# Editing a nanobody against a bacterial DUF4177 protein

The starting design was a nanobody (VHH) modelled against a bacterial DUF4177 domain-containing protein. All structures and binding effects described here were computed, not measured.

Target sequence: MRYKVVELSIVTDDNIEEVLNTWTPRGWTFESLHFAMGTGSKRPSMAFLFFVRSRDDTSEAGELLGEEGEL

Starting binder: QVQLQESGGGSVQAGGSLRLSCVASGSSISKYDVDWYRQAPGKQRELVAGISTGGNPDYGDFVKGRFTISRDNAKNTVYLQMDSLKPEDTAVYYCAADKPIIRYDELGYWGHGTQVTVSS

The predicted pose of the binder on its target:
């Protein structure tokens, strides 16, 4: 499994949409979105978008399953 | 900054093999995840394979075990071994490098592409 993290320093709905539409056609699946708040701000100062690729049960579970560990 | 150059493309008959190389200069390839994409005439660019900085590979669905991606950081190179080639594998193949953590406004690094032609 591979992760990509995209750091967003100008947090708007348009920018979030742009990031999603940039990376999903490259085979990345959106996983989660996390916001960071700035001092004294009621709006996020940063966002981090997490993407995964090759989310494969067999590769992460290979040690537990034994036979699939050769994946 | 890193510059990427693909090589190893060419013409081969169906069932044959080719090995593509993506050679980096200007920076160490070890800092980057590297992906191979391909684009055939009239089609959209599609993921072929990728390899993380830690050497963890992933493959597009159509690969079905026929291709193998690897990296050799000492040679600053990422390889794509392509076996059991089919006419539908005919395309221009591109390598691309990105850091695992990027800013949304960063441009990735792309090579020029290398032509692969598979005849029946």
């Amino acid at each position: 499994m591979r992760y990509k993290v995209v750091e967003l320093s100008i947090v708007t709905d348009d920018n979030i949409e742009e990031v999603l539409n940039t990376w999903t056609p490259r085979g990345w699946t959106f996983e989660s979105l996390h916001f960071a708040m700035g001092t004294g701000s009621k709006r996020p100062s940063m966002a981090f978008l997490f993407f995964v690729r090759s989310r494969d049960d067999t590769s992460e579970a290979g040690e537990l399953l034994g036979e699939e560990g050769e994946l | 900054q890193v510059q990427l150059q693909e090589s190893g493309g060419g013409s081969v008959q169906a069932g044959g093999s080719l090995r593509l190389s993506c050679v980096a200069s200007g920076s160490s390839i070890s800092k980057y995840d590297v992906d191979w994409y391909r684009q055939a005439p009239g089609k959209q660019r599609e993921l072929v394979a990728g390899i993380s900085t830690g050497g963890n590979p992933d493959y597009g669905d159509f690969v079905k075990g026929r291709f193998t991606i690897s990296r050799d950081n000492a040679k600053n190179t990422v390889y794509l071994q392509m076996d059991s080639l089919k006419p539908e594998d005919t395309a221009v193949y591109y390598c691309a490098a990105d850091k695992p953590i990027i800013r949304y406004d960063e441009l990735g690094y792309w090579g020029h592409g290398t032509q692969v032609t598979v005849s029946s």

Residues are numbered sequentially along each chain, not by an antibody scheme.

The binder's CDR3 loop lay along a target strand, making backbone hydrogen bonds to target Lys4, Val5 and Glu7, and also touched helical residues such as target Trp23. Binder Asp33 and Asp35 in CDR1 and Asp58 in CDR2 formed a salt-bridge network with target Arg2 and Arg53. From the binder's framework, Tyr37 rested against target Arg26, and Leu47 against target Arg53.

## Step 1: Ile101Met and Tyr104Trp

In CDR3, Ile101 touched target Val5, while Tyr104 lay against target Leu8, Asn15 and Val19. With both replaced, the design was predicted to bind better, and both edits were kept.

Met101 still met target Val5. The larger Trp104 left target Val19 but added packing with Glu7 and Ile10 and a hydrogen bond to Ser9. That wider coverage may have helped, though neither edit was tested alone.

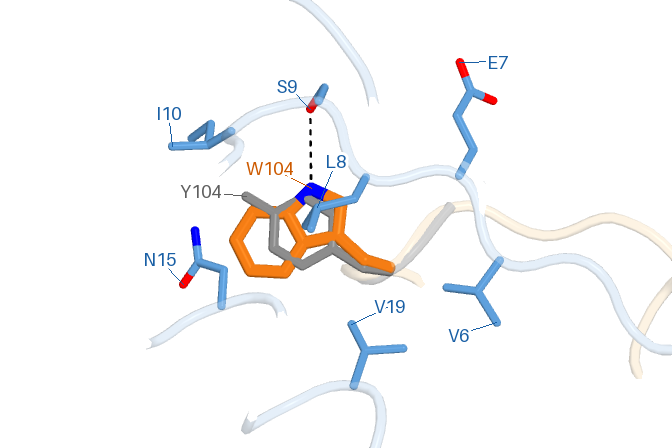
Tyr104Trp, with the old side chain gray, the new one orange, and target residues including Leu8, Ser9 and Ile10 blue. Throughout, dashed lines are the polar contacts of just the one model drawn; the text counts only contacts that most of the models share.

## Step 2: Ile102Pro

Ile102 in CDR3 contacted target Val6 and Trp23 and paired its backbone with target Val5 and Glu7. Proline ranked higher and was carried forward.

Lacking an amide hydrogen, Pro102 lost the bond to target Val5, as did neighbouring binder Pro100. It kept the Glu7 bond and settled against target Lys4 and Trp23, while binder Asp98 gained a salt bridge to target Arg26. The rigid ring may have held the loop in a favorable shape.

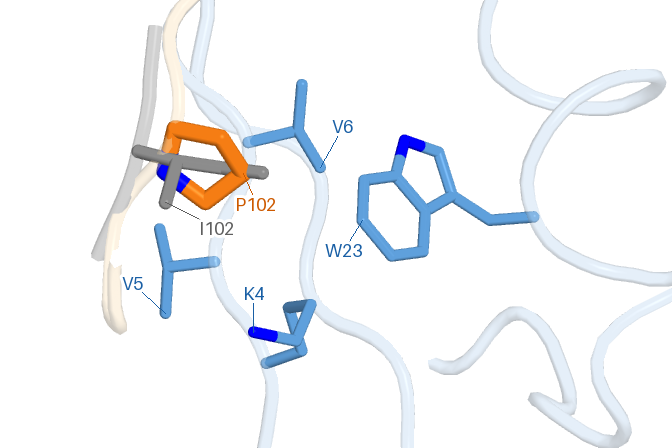
Ile102Pro beside target Lys4, Val5, Val6 and Trp23.

## Step 3: Ser52His and Lys99Ala

Ser52 in CDR2 grazed target Arg2, and the backbone of Lys99 in CDR3 hydrogen-bonded to target Lys4. Predicted binding was far weaker, and the pair was dropped.

Both contacts survived, but binder Asp58 stopped packing against target Arg2. The bulkier histidine may have disturbed that charged cluster, although losing the lysine could also have mattered.

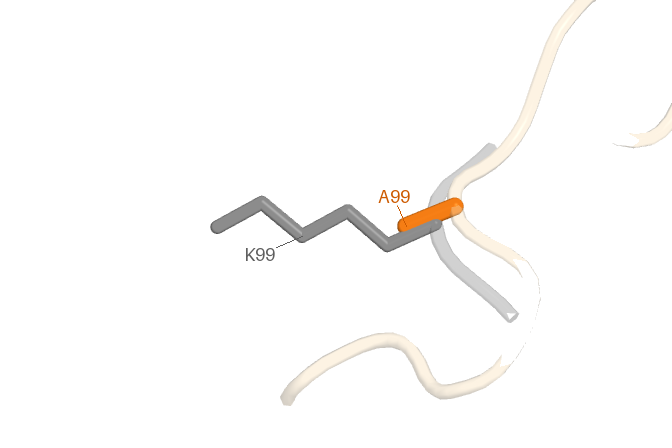
The Lys99Ala edit in the binder.

## Step 4: Pro100Ser

Pro100 in CDR3 made only light contact with target Lys4 and Val5. Serine ranked about level with the best design so far and was not adopted. Its contacts were equally faint, suggesting that this ring contributed little.

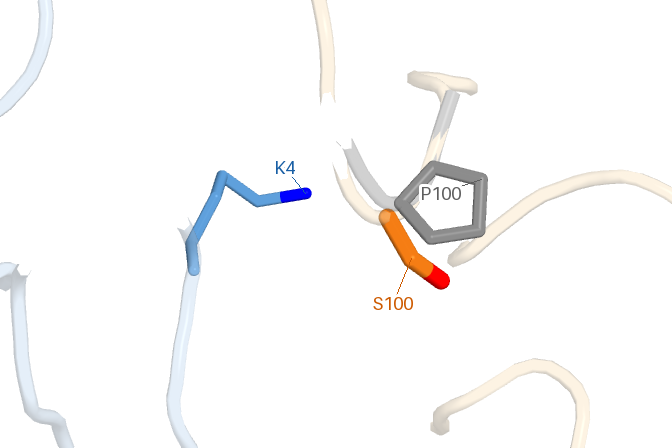
Pro100Ser near target Lys4.

## Step 5: Arg103Asn

Arg103 in CDR3 brushed target Val6 and Glu7. The variant was predicted to bind far worse, so arginine stayed. Asparagine brushed the same residues, leaving the drop unexplained by contacts. Lost long-range attraction to the acidic target Glu7 is one possibility.

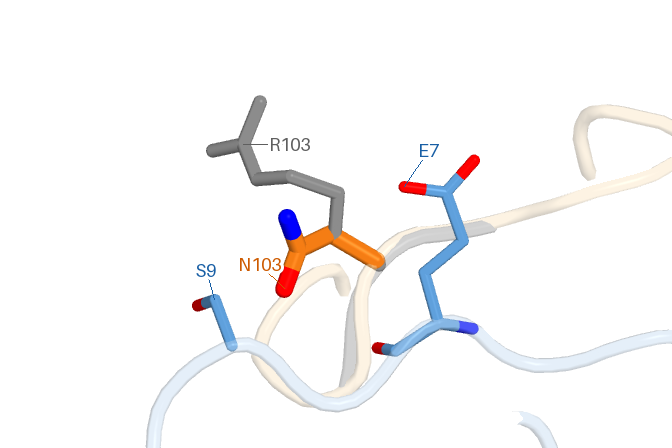
Arg103Asn near target Glu7 and Ser9.

## Step 6: Pro102Glu

Pro102 sat against target Lys4 and Trp23, its backbone bonded to target Glu7. Glutamate ranked far lower and was discarded. The variant could not be placed reliably on the target. A flexible, charged side chain was probably a poor substitute for a compact ring beside tryptophan.

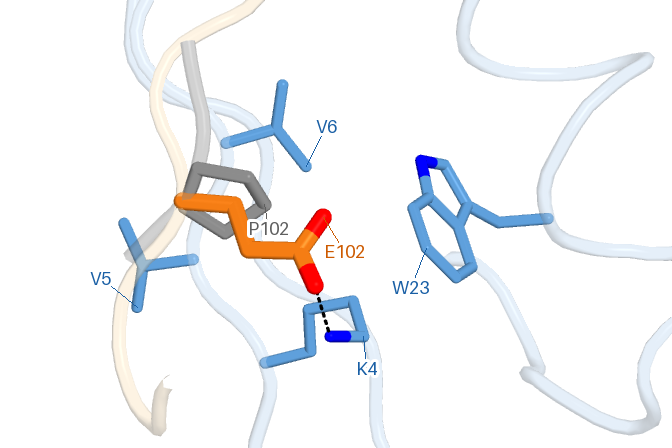
Pro102Glu with target Lys4, Val6 and Trp23.

## Step 7: Asn56Arg and Lys99Leu

Asn56 in CDR2 scarcely reached target Arg2, while Lys99 held target Lys4 through its backbone. Together the edits weakened predicted binding, and neither was kept.

Arg56 lay against target Arg2 and hydrogen-bonded to the backbone of target Met1, and Leu99 retained the backbone bond. As in step 3, removing Lys99 accompanied a loss, which casts suspicion on that edit without isolating it.

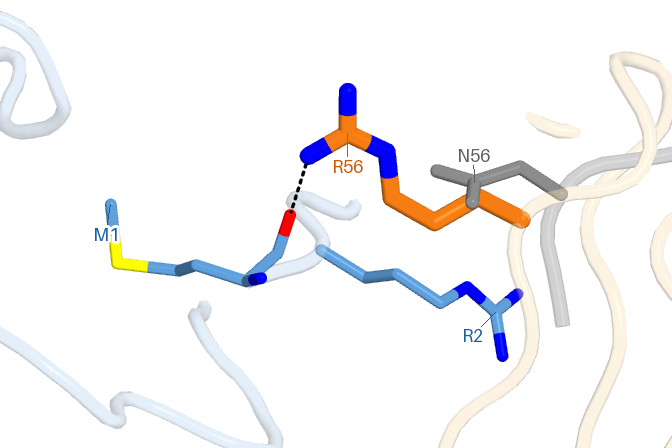
Asn56Arg beside target Met1 and Arg2.

## Step 8: Asp98Gln

Asp98 in CDR3 touched target Trp23 and formed a salt bridge with target Arg26. With glutamine, predicted binding was much weaker, so aspartate remained. The neutral Gln98 still touched Trp23 but lost the salt bridge, suggesting that the charge mattered.

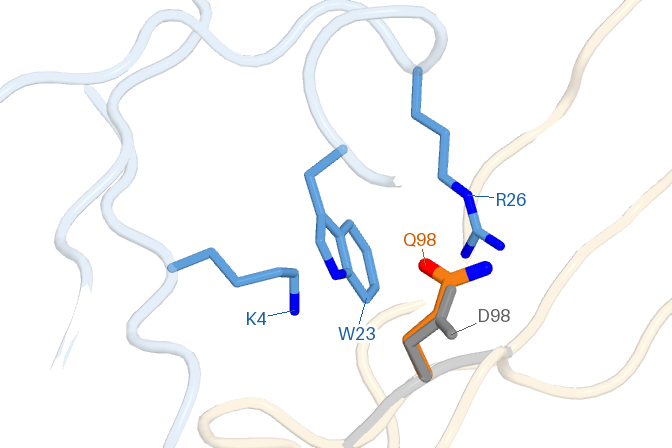
Asp98Gln near target Trp23 and Arg26, with the old binder laid onto the new pose.

## Step 9: Asp98Lys

This edit reversed the charge of the same aspartate, between target Trp23 and Arg26. It ranked far lower and was set aside. No dependable model of the complex emerged, but repulsion from Arg26 would fit the need for an acid inferred in step 8.

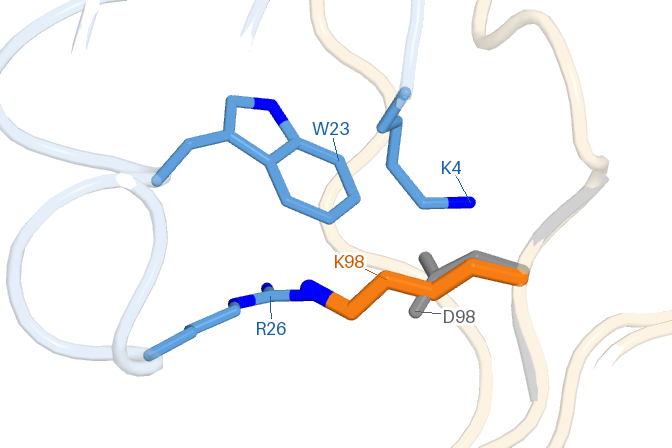
Asp98Lys laid onto the earlier design's pose, near target Lys4, Trp23 and Arg26.

## Step 10: Asp58Glu

Asp58 in CDR2 lay against target Arg2 and Arg53, forming salt bridges with both. The glutamate variant was predicted to bind much worse and was not kept.

Glu58 preserved both bridges, but its packing shifted from target Arg2 to Arg55, and binder Asp33 lost its bridge to Arg2. One extra methylene apparently upset the network despite the unchanged charge.

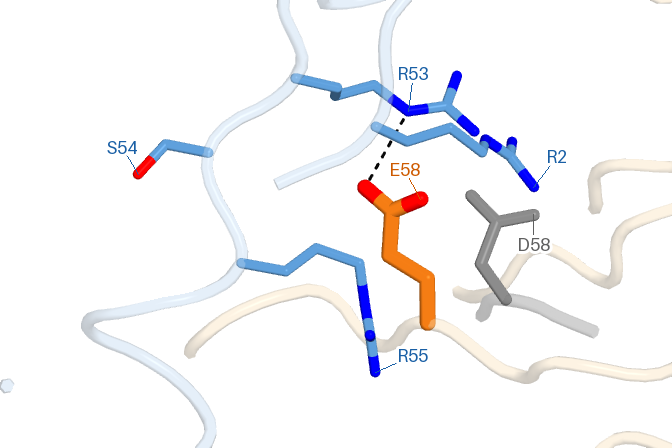
Asp58Glu among target Arg2, Arg53 and Arg55.

## Step 11: Ser52Arg and Asp58Glu

Ser52 sat at the fringe of target Arg2, which Asp58 engaged along with target Arg53. The pair ranked far below the best design so far and was dropped.

Its placement was too uncertain to interpret. Glu58 had already been costly alone, so the effect of adding arginine near this positive patch remained unclear.

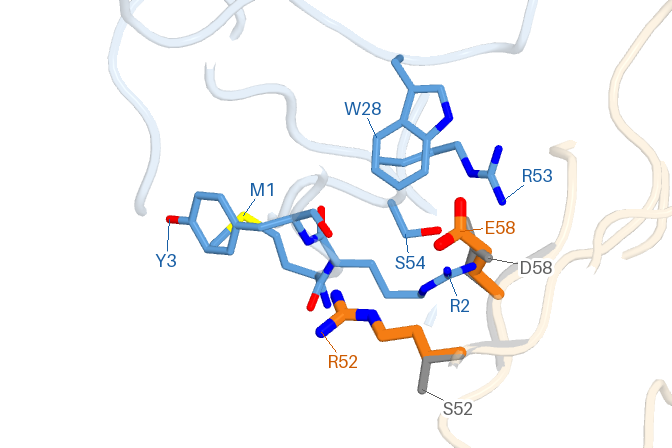
Ser52Arg and Asp58Glu laid onto the earlier design's pose, near target Arg2, Trp28 and Arg53.

## Step 12: Pro102Thr and Trp104Tyr

Pro102 contacted target Lys4 and Trp23, while Trp104 spanned target Glu7 through Ile10 and Asn15. Predicted binding became far weaker, and both edits were rejected.

Backbone bonds from binder Pro100 and position 102 to target Val5 returned, yet Thr102 lacked proline's packing. Tyr104 kept its backbone bond but packed only against target Leu8, and binder Asp33 lost a salt bridge to target Lys4. The extra backbone pairing seemingly could not offset these losses.

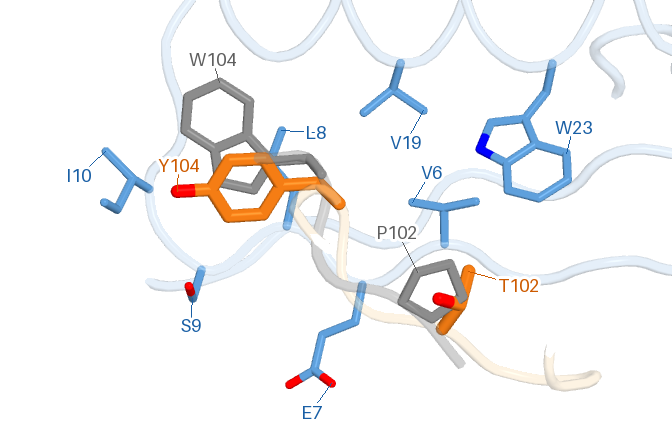
Pro102Thr and Trp104Tyr with target Val6, Leu8, Ile10 and Trp23.

## Step 13: Asn56Asp

Asn56 had only marginal contact with target Arg2. Aspartate left predicted binding essentially unchanged and was not adopted. Asp56 remained peripheral, and binder Asp35 lost its bridge to Arg2. The added acid was probably too poorly placed to join the network.

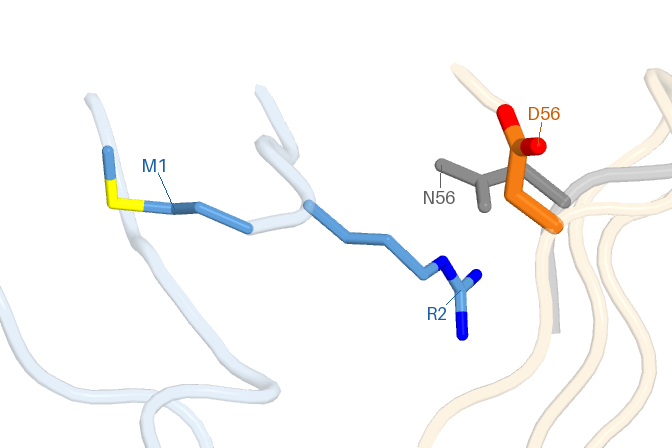
Asn56Asp near target Met1 and Arg2.

## Step 14: Pro57Leu

Pro57 in CDR2 also skimmed target Arg2. Leucine ranked lower, so proline stayed. Leu57 made no closer contact, although binder Asn56 now rested against Arg2. These contacts do not explain the decline.

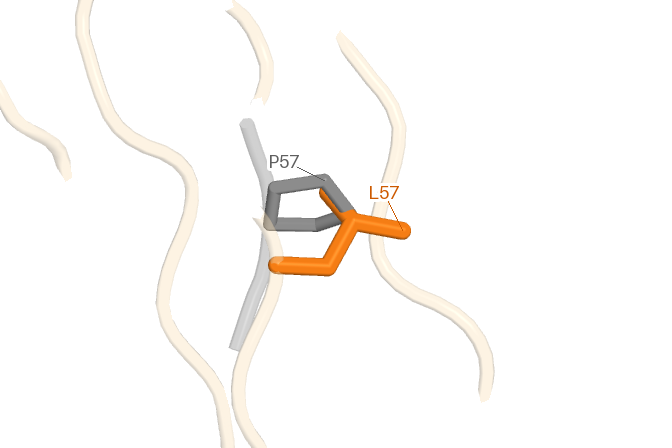
The Pro57Leu edit in the binder.

## Step 15: Trp104Tyr and Leu107Tyr

Trp104 covered the target patch around Leu8, while Leu107, further along CDR3, hardly reached target Arg26. This combination was predicted to bind better and became the best design so far.

Tyr104 gave up the target Ser9 bond and Glu7 packing but retained Leu8, Ile10 and Asn15. Tyr107 lay against target Thr22, hydrogen-bonded to target Glu18 and bonded through its backbone to target Arg26. A ring tipped with a hydroxyl suits this partly polar helix face, making Tyr107 the likelier contributor, though it was not tested alone.

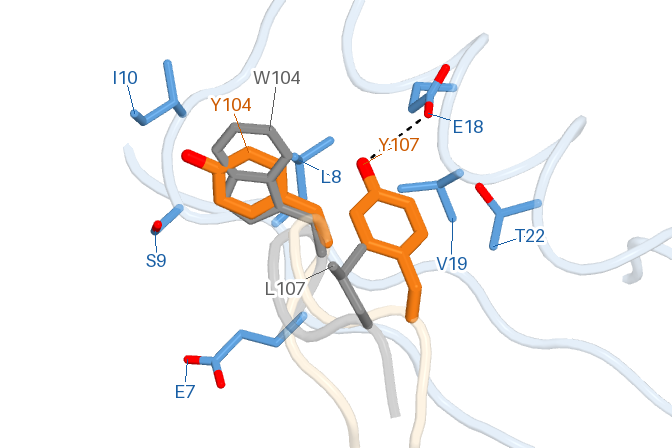
Trp104Tyr and Leu107Tyr with target Leu8, Ile10, Glu18 and Thr22.

## Step 16: Pro57Lys

Pro57, still at the margin of target Arg2, became lysine. The ranking hardly moved, and the edit was not kept. Lys57 was just as peripheral. Since lysine was tolerated, loss of the proline ring alone seems unlikely to explain step 14.

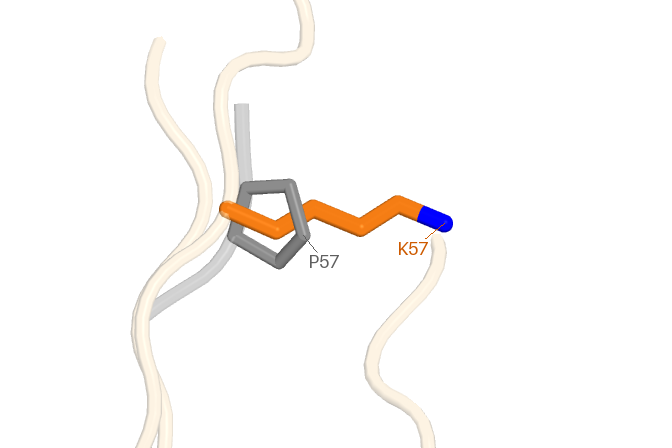
The Pro57Lys edit in the binder.

## Step 17: Asn56Lys

Asn56 lightly touched target Met1 and Arg2. Lysine was predicted to bind about equally well, and asparagine was retained.

Like the earlier arginine, Lys56 bonded to the backbone of target Met1 and lay against Arg2. Charge repulsion may have cancelled those gains. This tolerance further hints that Lys99Leu drove the loss in step 7.

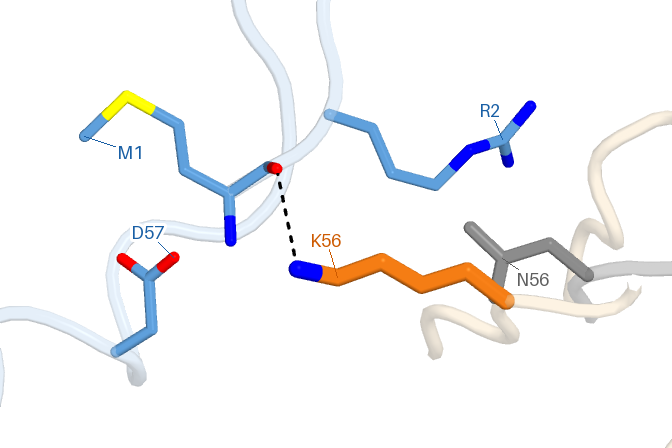
Asn56Lys near target Met1, Arg2 and Asp57.

## The final design and what the target wants

The overall best design came from step 15 and carried Ile101Met, Ile102Pro and Leu107Tyr, with position 104 back at tyrosine. It was predicted to bind far better than the start, with moderate confidence in the modelled interface.

Final binder: QVQLQESGGGSVQAGGSLRLSCVASGSSISKYDVDWYRQAPGKQRELVAGISTGGNPDYGDFVKGRFTISRDNAKNTVYLQMDSLKPEDTAVYYCAADKPMPRYDEYGYWGHGTQVTVSS

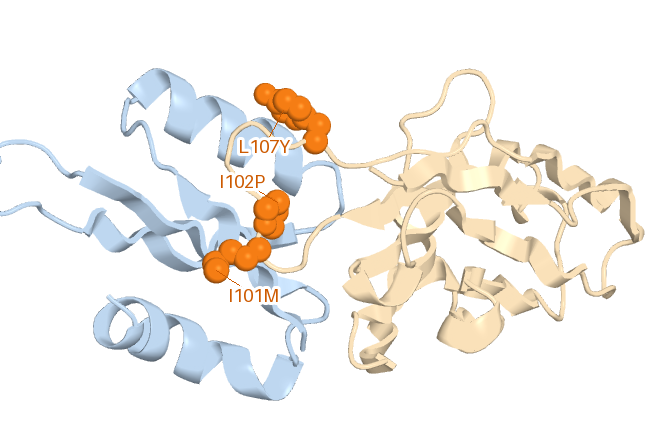
The final complex, with the target pale blue, the binder pale orange and side chains differing from the start as orange spheres.

The predictions favor acids facing the target's basic residues: binder Asp33, Asp35 and Asp58 around target Arg2, Lys4 and Arg53, and binder Asp98 at target Arg26. Along CDR3, they favor backbone pairing with target Glu7, a nonpolar residue at 101 against target Val5, proline at 102 against target Trp23, an aromatic ring at 104 over target Leu8, and probably tyrosine at 107 reaching the helix.

They argue against lengthening binder Asp58, neutralizing or reversing Asp98, placing polar residues at 102, or introducing Arg103Asn or Pro57Leu. Enlarging Ser52 and replacing Lys99 also look risky, though only paired edits tested them. Binder positions 56, 57 and 100 offered no predicted gain, even where new contacts appeared.